Student: The target is the bacterial molecular chaperone DnaK.

Target sequence: MPEASILATCHQRLQDELVQTHNAIAQAEASCGVVELDQSSVGRVSRIDAMQQQALGKATQARLIQRLRKLTAAINRLEANTYGECCDCGADIEAPRLNADPATPFCAECAAERER

Starting binder sequence: MSEEARERFRRFLEREKRRLERYAEDGDPDSPEGKERTRKVYYRIDPYAWDVIDSDPDLDDEIKDAIERLIDAAKEGDAEAALEIIEELLELLA

Backbone model:
Amino acid sequence: MPEASILATCHQRLQDELVQTHNAIAQAEASCGVVELDQSSVGRVSRIDAMQQQALGKATQARLIQRLRKLTAAINRLEANTYGECCDCGADIEAPRLNADPATPFCAECAAERER
Amino acid sequence: MSEEARERFRRFLEREKRRLERYAEDGDPDSPEGKERTRKVYYRIDPYAWDVIDSDPDLDDEIKDAIERLIDAAKEGDAEAALEIIEELLELLA
Repeated sequence: MPEASILATCHQRLQDELVQTHNAIAQAEASCGVVELDQSSVGRVSRIDAMQQQALGKATQARLIQRLRKLTAAINRLEANTYGECCDCGADIEAPRLNADPATPFCAECAAERER
Repeated sequence: MSEEARERFRRFLEREKRRLERYAEDGDPDSPEGKERTRKVYYRIDPYAWDVIDSDPDLDDEIKDAIERLIDAAKEGDAEAALEIIEELLELLA
């Protein structure tokens, strides 16, 4: 059973990351345009680097949206006093997993099975 | 790819259906305990539902609407509505 101070800490971490994730999504939307770097630019940046950064930007935007959903769901579980239960098997999620990612919905065993 | 996520979601729905049906054999779904068992569908569904939604950009609006209705029914602890919608989803996901 998680102690009240541990739950309060996780709640604060989730809220802080929720705000940060919202801000990052807003920044990504504001800079949605492609940054084009021509070959005459000074430095080490090349056309290949620019294409890689553009592809990473799209992936980052999708990951931010997925992160927002996980954070919101975790906060809902915390407010309903079901936080820390694996969504698949119902067992307690290991403390190191919650410390590493307070939004994780699965214990280590169930998380590994999803990746197979 | 979306096939794996759909199968995981189907298995989740079948598990939750059996869990709720089994409780109803000897318990009262409208009791506080019964409603809490139904609310666990709401607390558990996100990783399954979003896997399907994110992996299939062409997912039918009927499925998305049914997922939303299931979430609402489970949140209220309404076992009868949740079971009806789970069966609807299992048909739509077939």

Tutor: Every structure and outcome we discuss is computed rather than measured, so real binding may differ.

Student: Suppose the starting binder acquires P47A/D51E. Which way does binding move?

Tutor: Probably nowhere; the prediction stays about flat. The binder's Pro47, in helix 2, rests against target Pro105 and Phe106, and its Asp51 forms a salt bridge with target Arg114. Alanine removes the ring and glutamate lengthens the acid, but the variant has no reliable modelled pose to show whether those contacts survive.

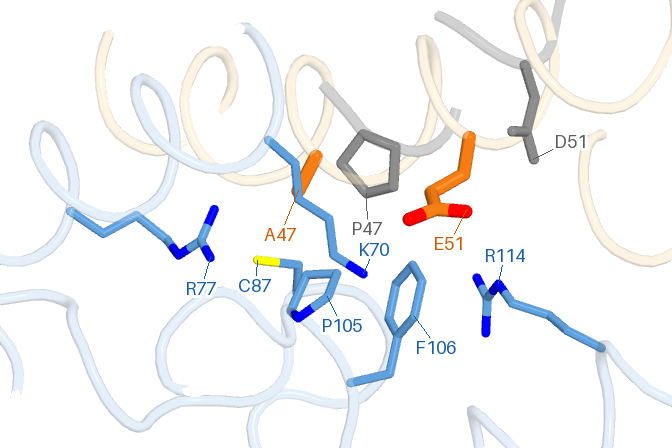
P47A/D51E near target Pro105, Phe106 and Arg114, with old side chains in gray, new ones in orange and target residues in blue. The close-ups each come from a single predicted structure, whose polar contacts are dashed; the discussion ignores those that don't recur across predictions.

Student: Is Y43I an improvement over the starting design?

Tutor: No, it's a predicted step backward. The binder's Tyr43, also in helix 2, lies against target Ala80 and Thr82. The variant cannot be placed with confidence, but a smaller, branched isoleucine plausibly covers that patch less well than a flat ring.

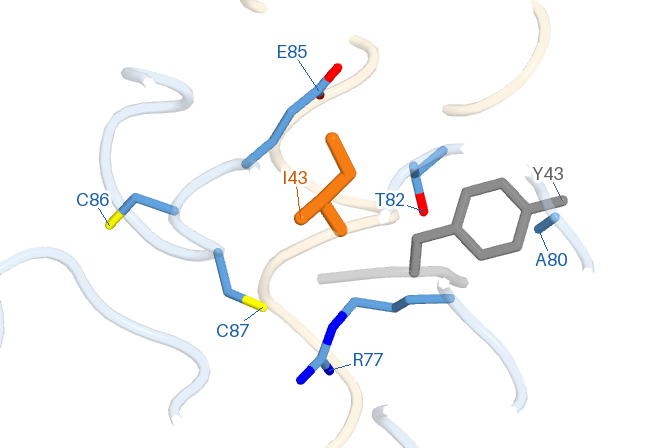
Y43I beside target Arg77, Ala80 and Thr82.

Student: Would I regret ordering Y43W, binding-wise?

Tutor: Not really; expected binding is about unchanged. Tryptophan's contacts are uncertain, though its doing better than isoleucine suggests that the patch at target Ala80 suits a broad aromatic face. The starting design remains the current lead.

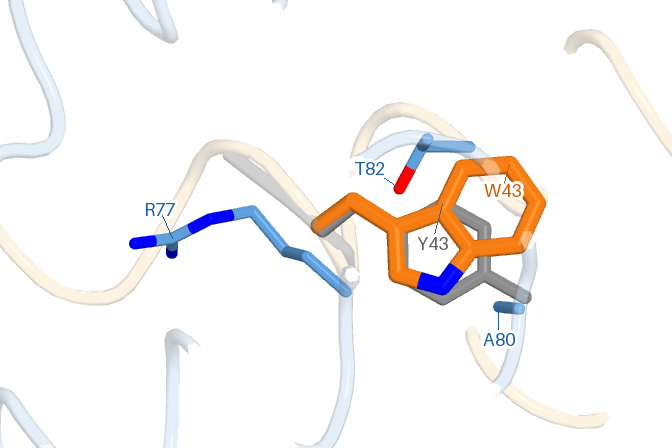
Y43W laid onto the earlier design's pose, with target Arg77, Ala80 and Thr82.

Student: If the current lead takes on R15N/D54Y, where does binding go?

Tutor: Downward, according to the prediction. The binder's Arg15, in helix 1, forms a salt bridge with target Asp88, and its Asp54, in helix 2, forms another with target Arg69. No dependable pose emerges for the variant. Both replacements remove a partnered charge, so either could be responsible.

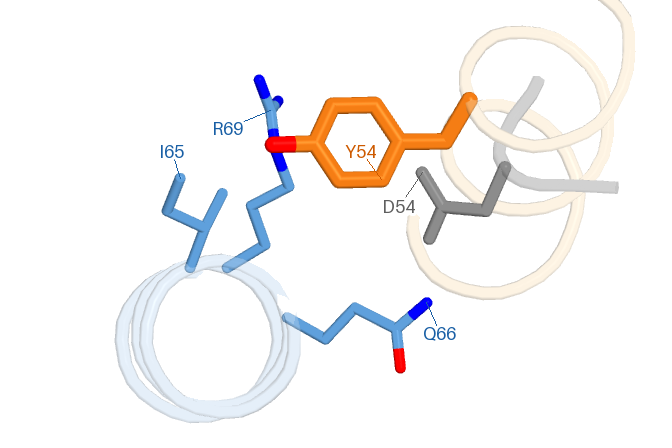
D54Y with target Ile65, Gln66 and Arg69.

Student: Does D54N alone improve on the current lead?

Tutor: No, modelled binding gets worse. Asparagine keeps roughly the shape of aspartate but lacks the charge that pairs with target Arg69. Its placement is unresolved, but I infer that the salt bridge matters.

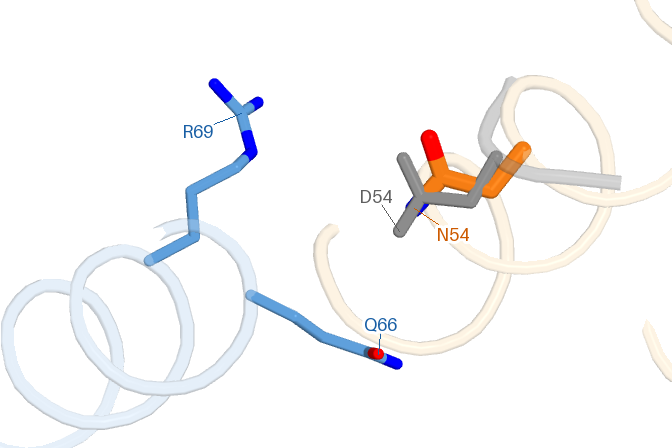
D54N beside target Gln66 and Arg69.

Student: Is D46Q/W50Q an order I'd regret?

Tutor: Probably; predicted binding weakens. In the binder's helix 2, Asp46 sits against target Ala73 and Trp50 against target Arg69. An indole offers arginine a broad, electron-rich surface that glutamine cannot supply. That may be the loss, but the replacements come together and the new pose is uncertain.

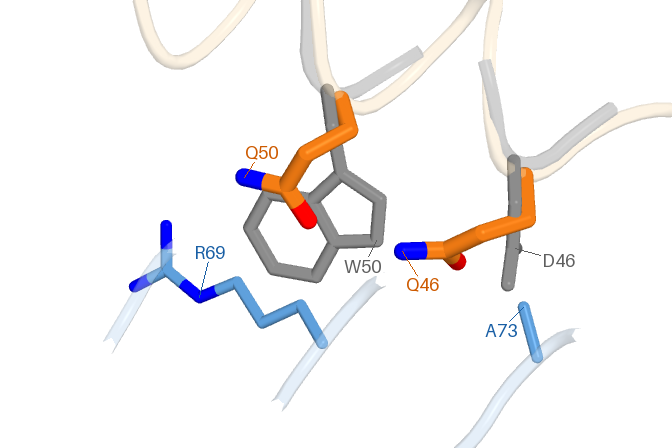
D46Q/W50Q with target Arg69 and Ala73.

Student: Which direction would binding take with D54E?

Tutor: Most likely downward, as computed. Glutamate keeps the charge that attracts target Arg69 but adds a methylene, and the variant has no trustworthy pose. With asparagine also falling short, this position seems to need both the charge and the short reach of aspartate.

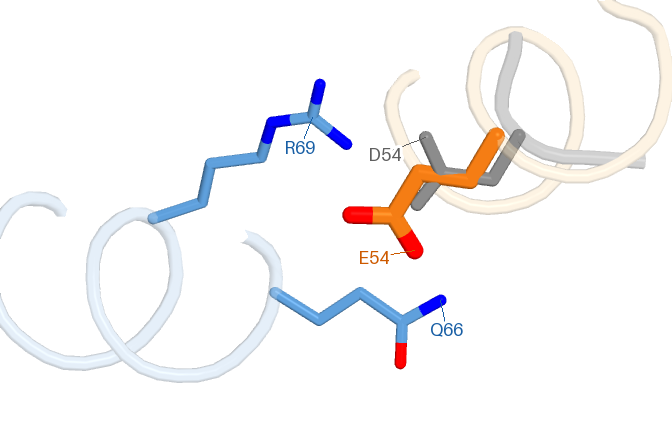
D54E laid onto the earlier design's pose, with target Gln66 and Arg69.

Student: Is Y48F/D72A better than the current lead?

Tutor: Yes, it's a large predicted improvement and becomes the current lead. The binder's Tyr48, in helix 2, hydrogen-bonds to target Asp88 and touches target Phe106, whereas Phe48 lies against target Asp88 and Arg114. Binder position 72, in helix 3, has no lasting contact either way.

The pose also shifts. The binder's Arg8 now touches target Glu113 and hydrogen-bonds to its backbone, and binder Pro47 trades target Phe106 for Cys87. Binder Arg44 and Asp46 leave target Cys87 and Ala73, respectively. Dropping the hydroxyl may let the helix settle differently, but neither replacement can take sole credit.

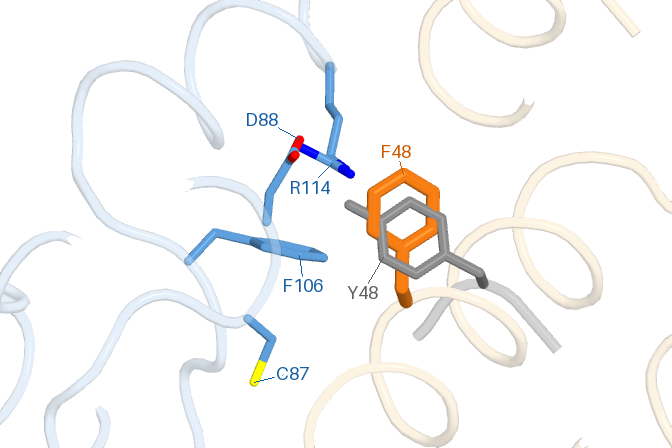
Y48F among target Cys87, Asp88, Phe106 and Arg114.

Student: Would I be sorry to order Y23R on top of that?

Tutor: No, it improves expected binding and is carried forward. Neither tyrosine nor arginine at this helix 1 position steadily touches the target, and binder Arg8 loses its hydrogen bond to the target's Glu113 backbone. The contacts don't explain the gain.

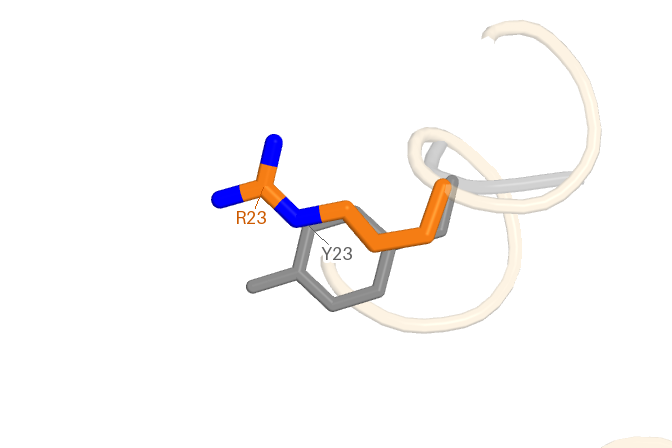
Y23R, with no target residue close enough to draw.

Student: Say the current lead acquires E16M. How does binding respond?

Tutor: It moves upward in the prediction, so Met16 stays. This helix 1 position holds no steady target contact before or after, but binder Arg44 gains a salt bridge with target Glu85. Removing a negative charge might leave that arginine freer to pair with the target.

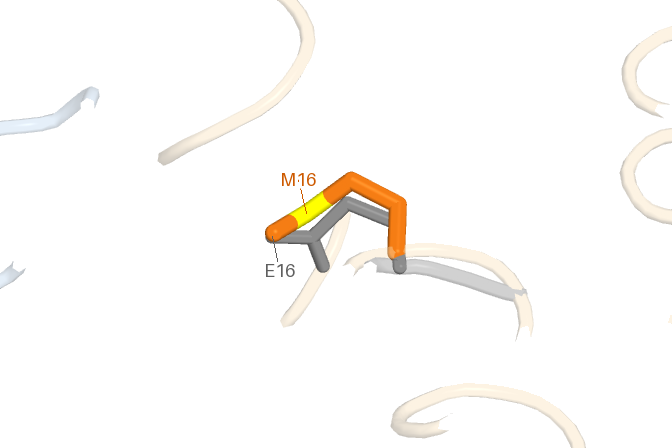
E16M, with no target residue within drawing range.

Student: Does F48Y/A49G beat the current lead?

Tutor: No, it's computed to be on par and isn't kept. Binder Phe48 rests on target Asp88; tyrosine keeps that contact, adds target Phe106 and Arg114, and hydrogen-bonds to the latter. Neighboring binder position 49 has no steady contact either way. Binder Arg44 regains target Cys87, while binder Arg8 leaves target Arg114.

Extra contacts need not mean a better design. Glycine may offset a gain by loosening helix 2, or the hydroxyl may simply matter little here.

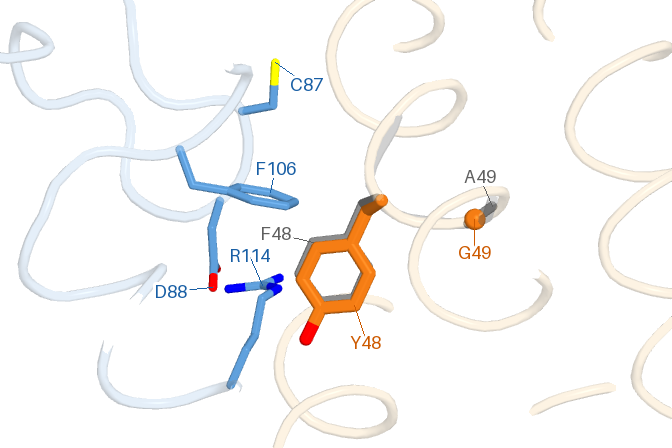
F48Y/A49G near target Cys87, Asp88, Phe106 and Arg114.

Student: Would ordering P29T/A82L be cause for regret?

Tutor: No, predicted binding improves, and both replacements join the current lead. Binder position 29 is in a loop and 82 in helix 4, and neither engages the target steadily before or after. Binder Arg44 picks up contact with target Cys87. Altered loop flexibility or internal packing could contribute, but the two effects can't be separated.

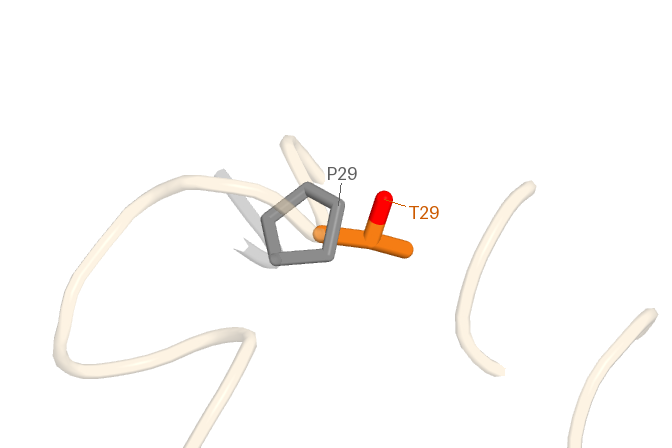
P29T, with no target residue near enough to show.

Student: If we add E4Q, which way does binding go?

Tutor: Probably nowhere; it's modelled as about level, so the current lead stands. The binder's Glu4, in helix 1, only grazes target Arg116, as does glutamine. A charge at such a marginal contact appears to contribute little.

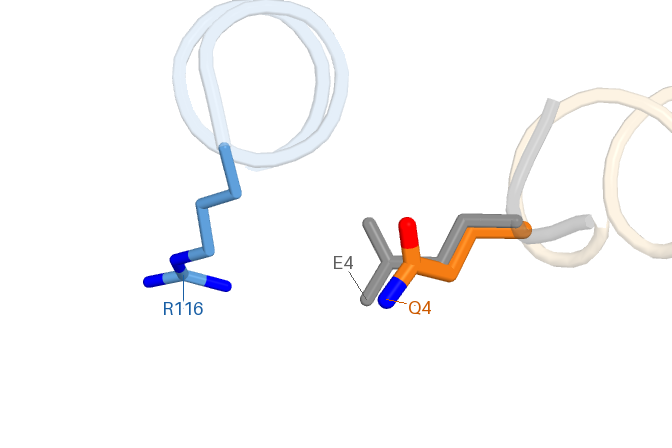
E4Q beside target Arg116.

Student: Is F12D/P47A an improvement?

Tutor: No, it's a large predicted step backward. The binder's Phe12, in helix 1, brushes target Cys87 and Asp88, and its Pro47 sits against that same cysteine. The variant cannot be positioned reliably. Aspartate could be repelled by target Asp88 or disturb the binder's own packing. The earlier tolerance of P47A points toward F12D, but that involves a different background and partner replacement.

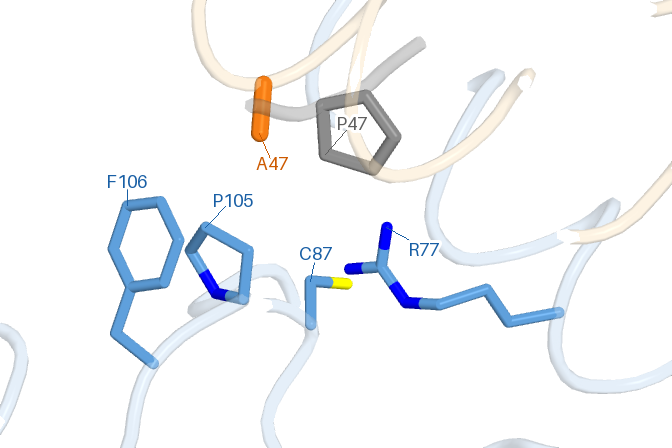
P47A with target Arg77, Cys87, Pro105 and Phe106.

Student: Is F48L something I'd regret ordering?

Tutor: Probably; computed binding gets worse. Leucine still touches target Asp88, as phenylalanine does. Binder Arg8 even gains contact with target Glu113, and binder Arg44 hydrogen-bonds to the backbone of target Cys87 and Asp88. Those gains don't account for a decline; my inference is that a flat ring fits here better than a branched chain.

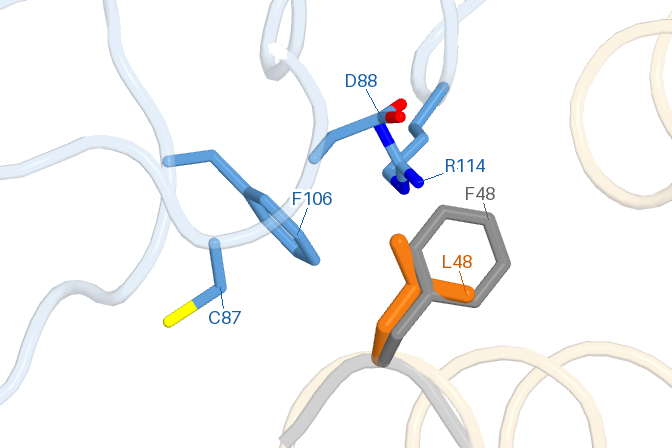
F48L among target Cys87, Asp88, Phe106 and Arg114.

Student: Imagine the current lead with Y42H/F48V. Where does binding head?

Tutor: Sharply downward, in the prediction. The binder's Tyr42, in helix 2, skims target Asn76, while histidine makes no steady contact. Binder Val48 keeps target Asp88 and adds Cys87. Elsewhere, binder Phe12, Arg15 and Lys40 gain packing against target Asp88, Cys89 and Ala80, respectively, while binder Arg44 loses target Cys87 and binder Asp51 loses target Phe106. Valine lacks the ring and favors helices poorly, though Y42H may share the blame.

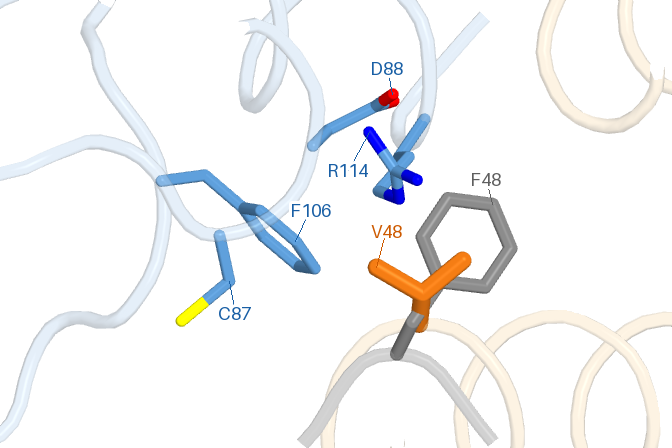
F48V near target Cys87, Asp88, Phe106 and Arg114.

Student: Does D30K/I63V improve on the current lead?

Tutor: No, expected binding is far worse. Binder position 30, in a loop, and 63, in helix 3, have no steady target contact in either design. Binder Arg44 gains a hydrogen bond to the target's Asp88 backbone and binder Phe48 meets target Arg114, which leaves the drop unexplained. The charge reversal or the smaller hydrophobic side chain might unsettle the binder's fold.

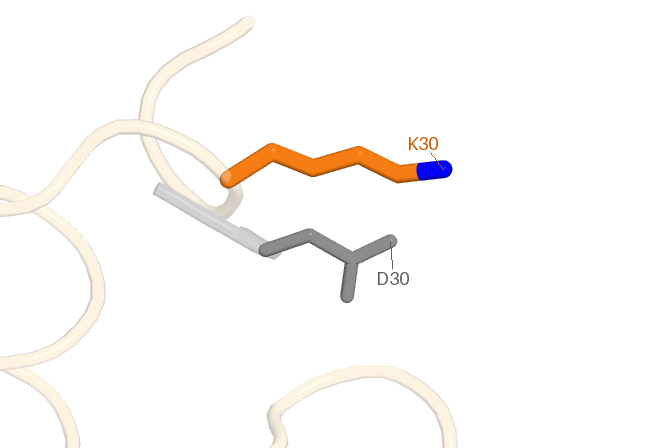
D30K, with no target residue close enough to appear.

Student: Which design comes out best overall?

Tutor: The one carrying E16M/Y23R/P29T/Y48F/D72A/A82L, which has a confidently modelled interface and far better predicted binding than the start.

Its sequence is: MSEEARERFRRFLERMKRRLERRAEDGDTDSPEGKERTRKVYYRIDPFAWDVIDSDPDLDDEIKDAIERLIAAAKEGDAEALLEIIEELLELLA

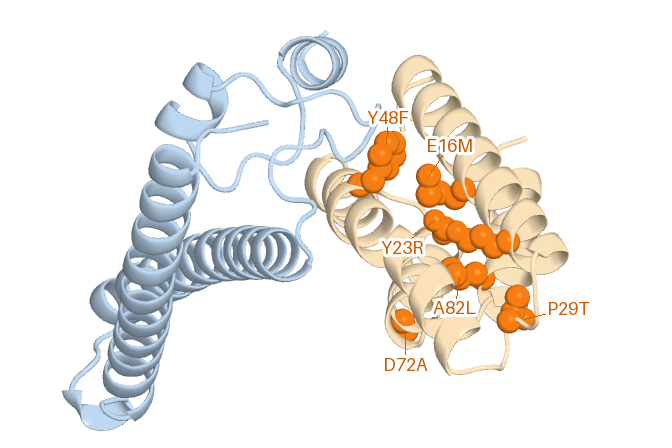
The whole final complex, with the target in pale blue, the binder in pale orange and side chains that differ from the start as orange spheres.

Student: So what does this target want from a binder?

Tutor: The predictions favor an interface carried mainly by helix 2, combining rings with well-placed charges. The binder's Tyr43 covers target Asn76 and Ala80, its Phe48 meets target Asp88, and its Trp50 lies against target Arg69. The case for aromatics is clearest at 43 and 48, where single replacements test it. Between them, binder Arg44 and Pro47 rest on target Cys87.

For charges, the predictions favor a short acid at binder position 54, paired with target Arg69 and touching target Gln66. The best design also keeps binder Asp51 bridging to target Arg114 and, from helix 1, Arg15 bridging to target Asp88, though neither is tested alone. Binder Arg8 lies against target Arg114 despite their like charges.

The predictions argue against branched aliphatic side chains at 43 or 48 and against neutralizing or lengthening Asp54, and, less directly, against polar replacements for Phe12 or Trp50. Positions away from the interface deserve care too: Arg23 and Met16 each improve predicted binding without steady target contact, while D30K/I63V greatly weakens it.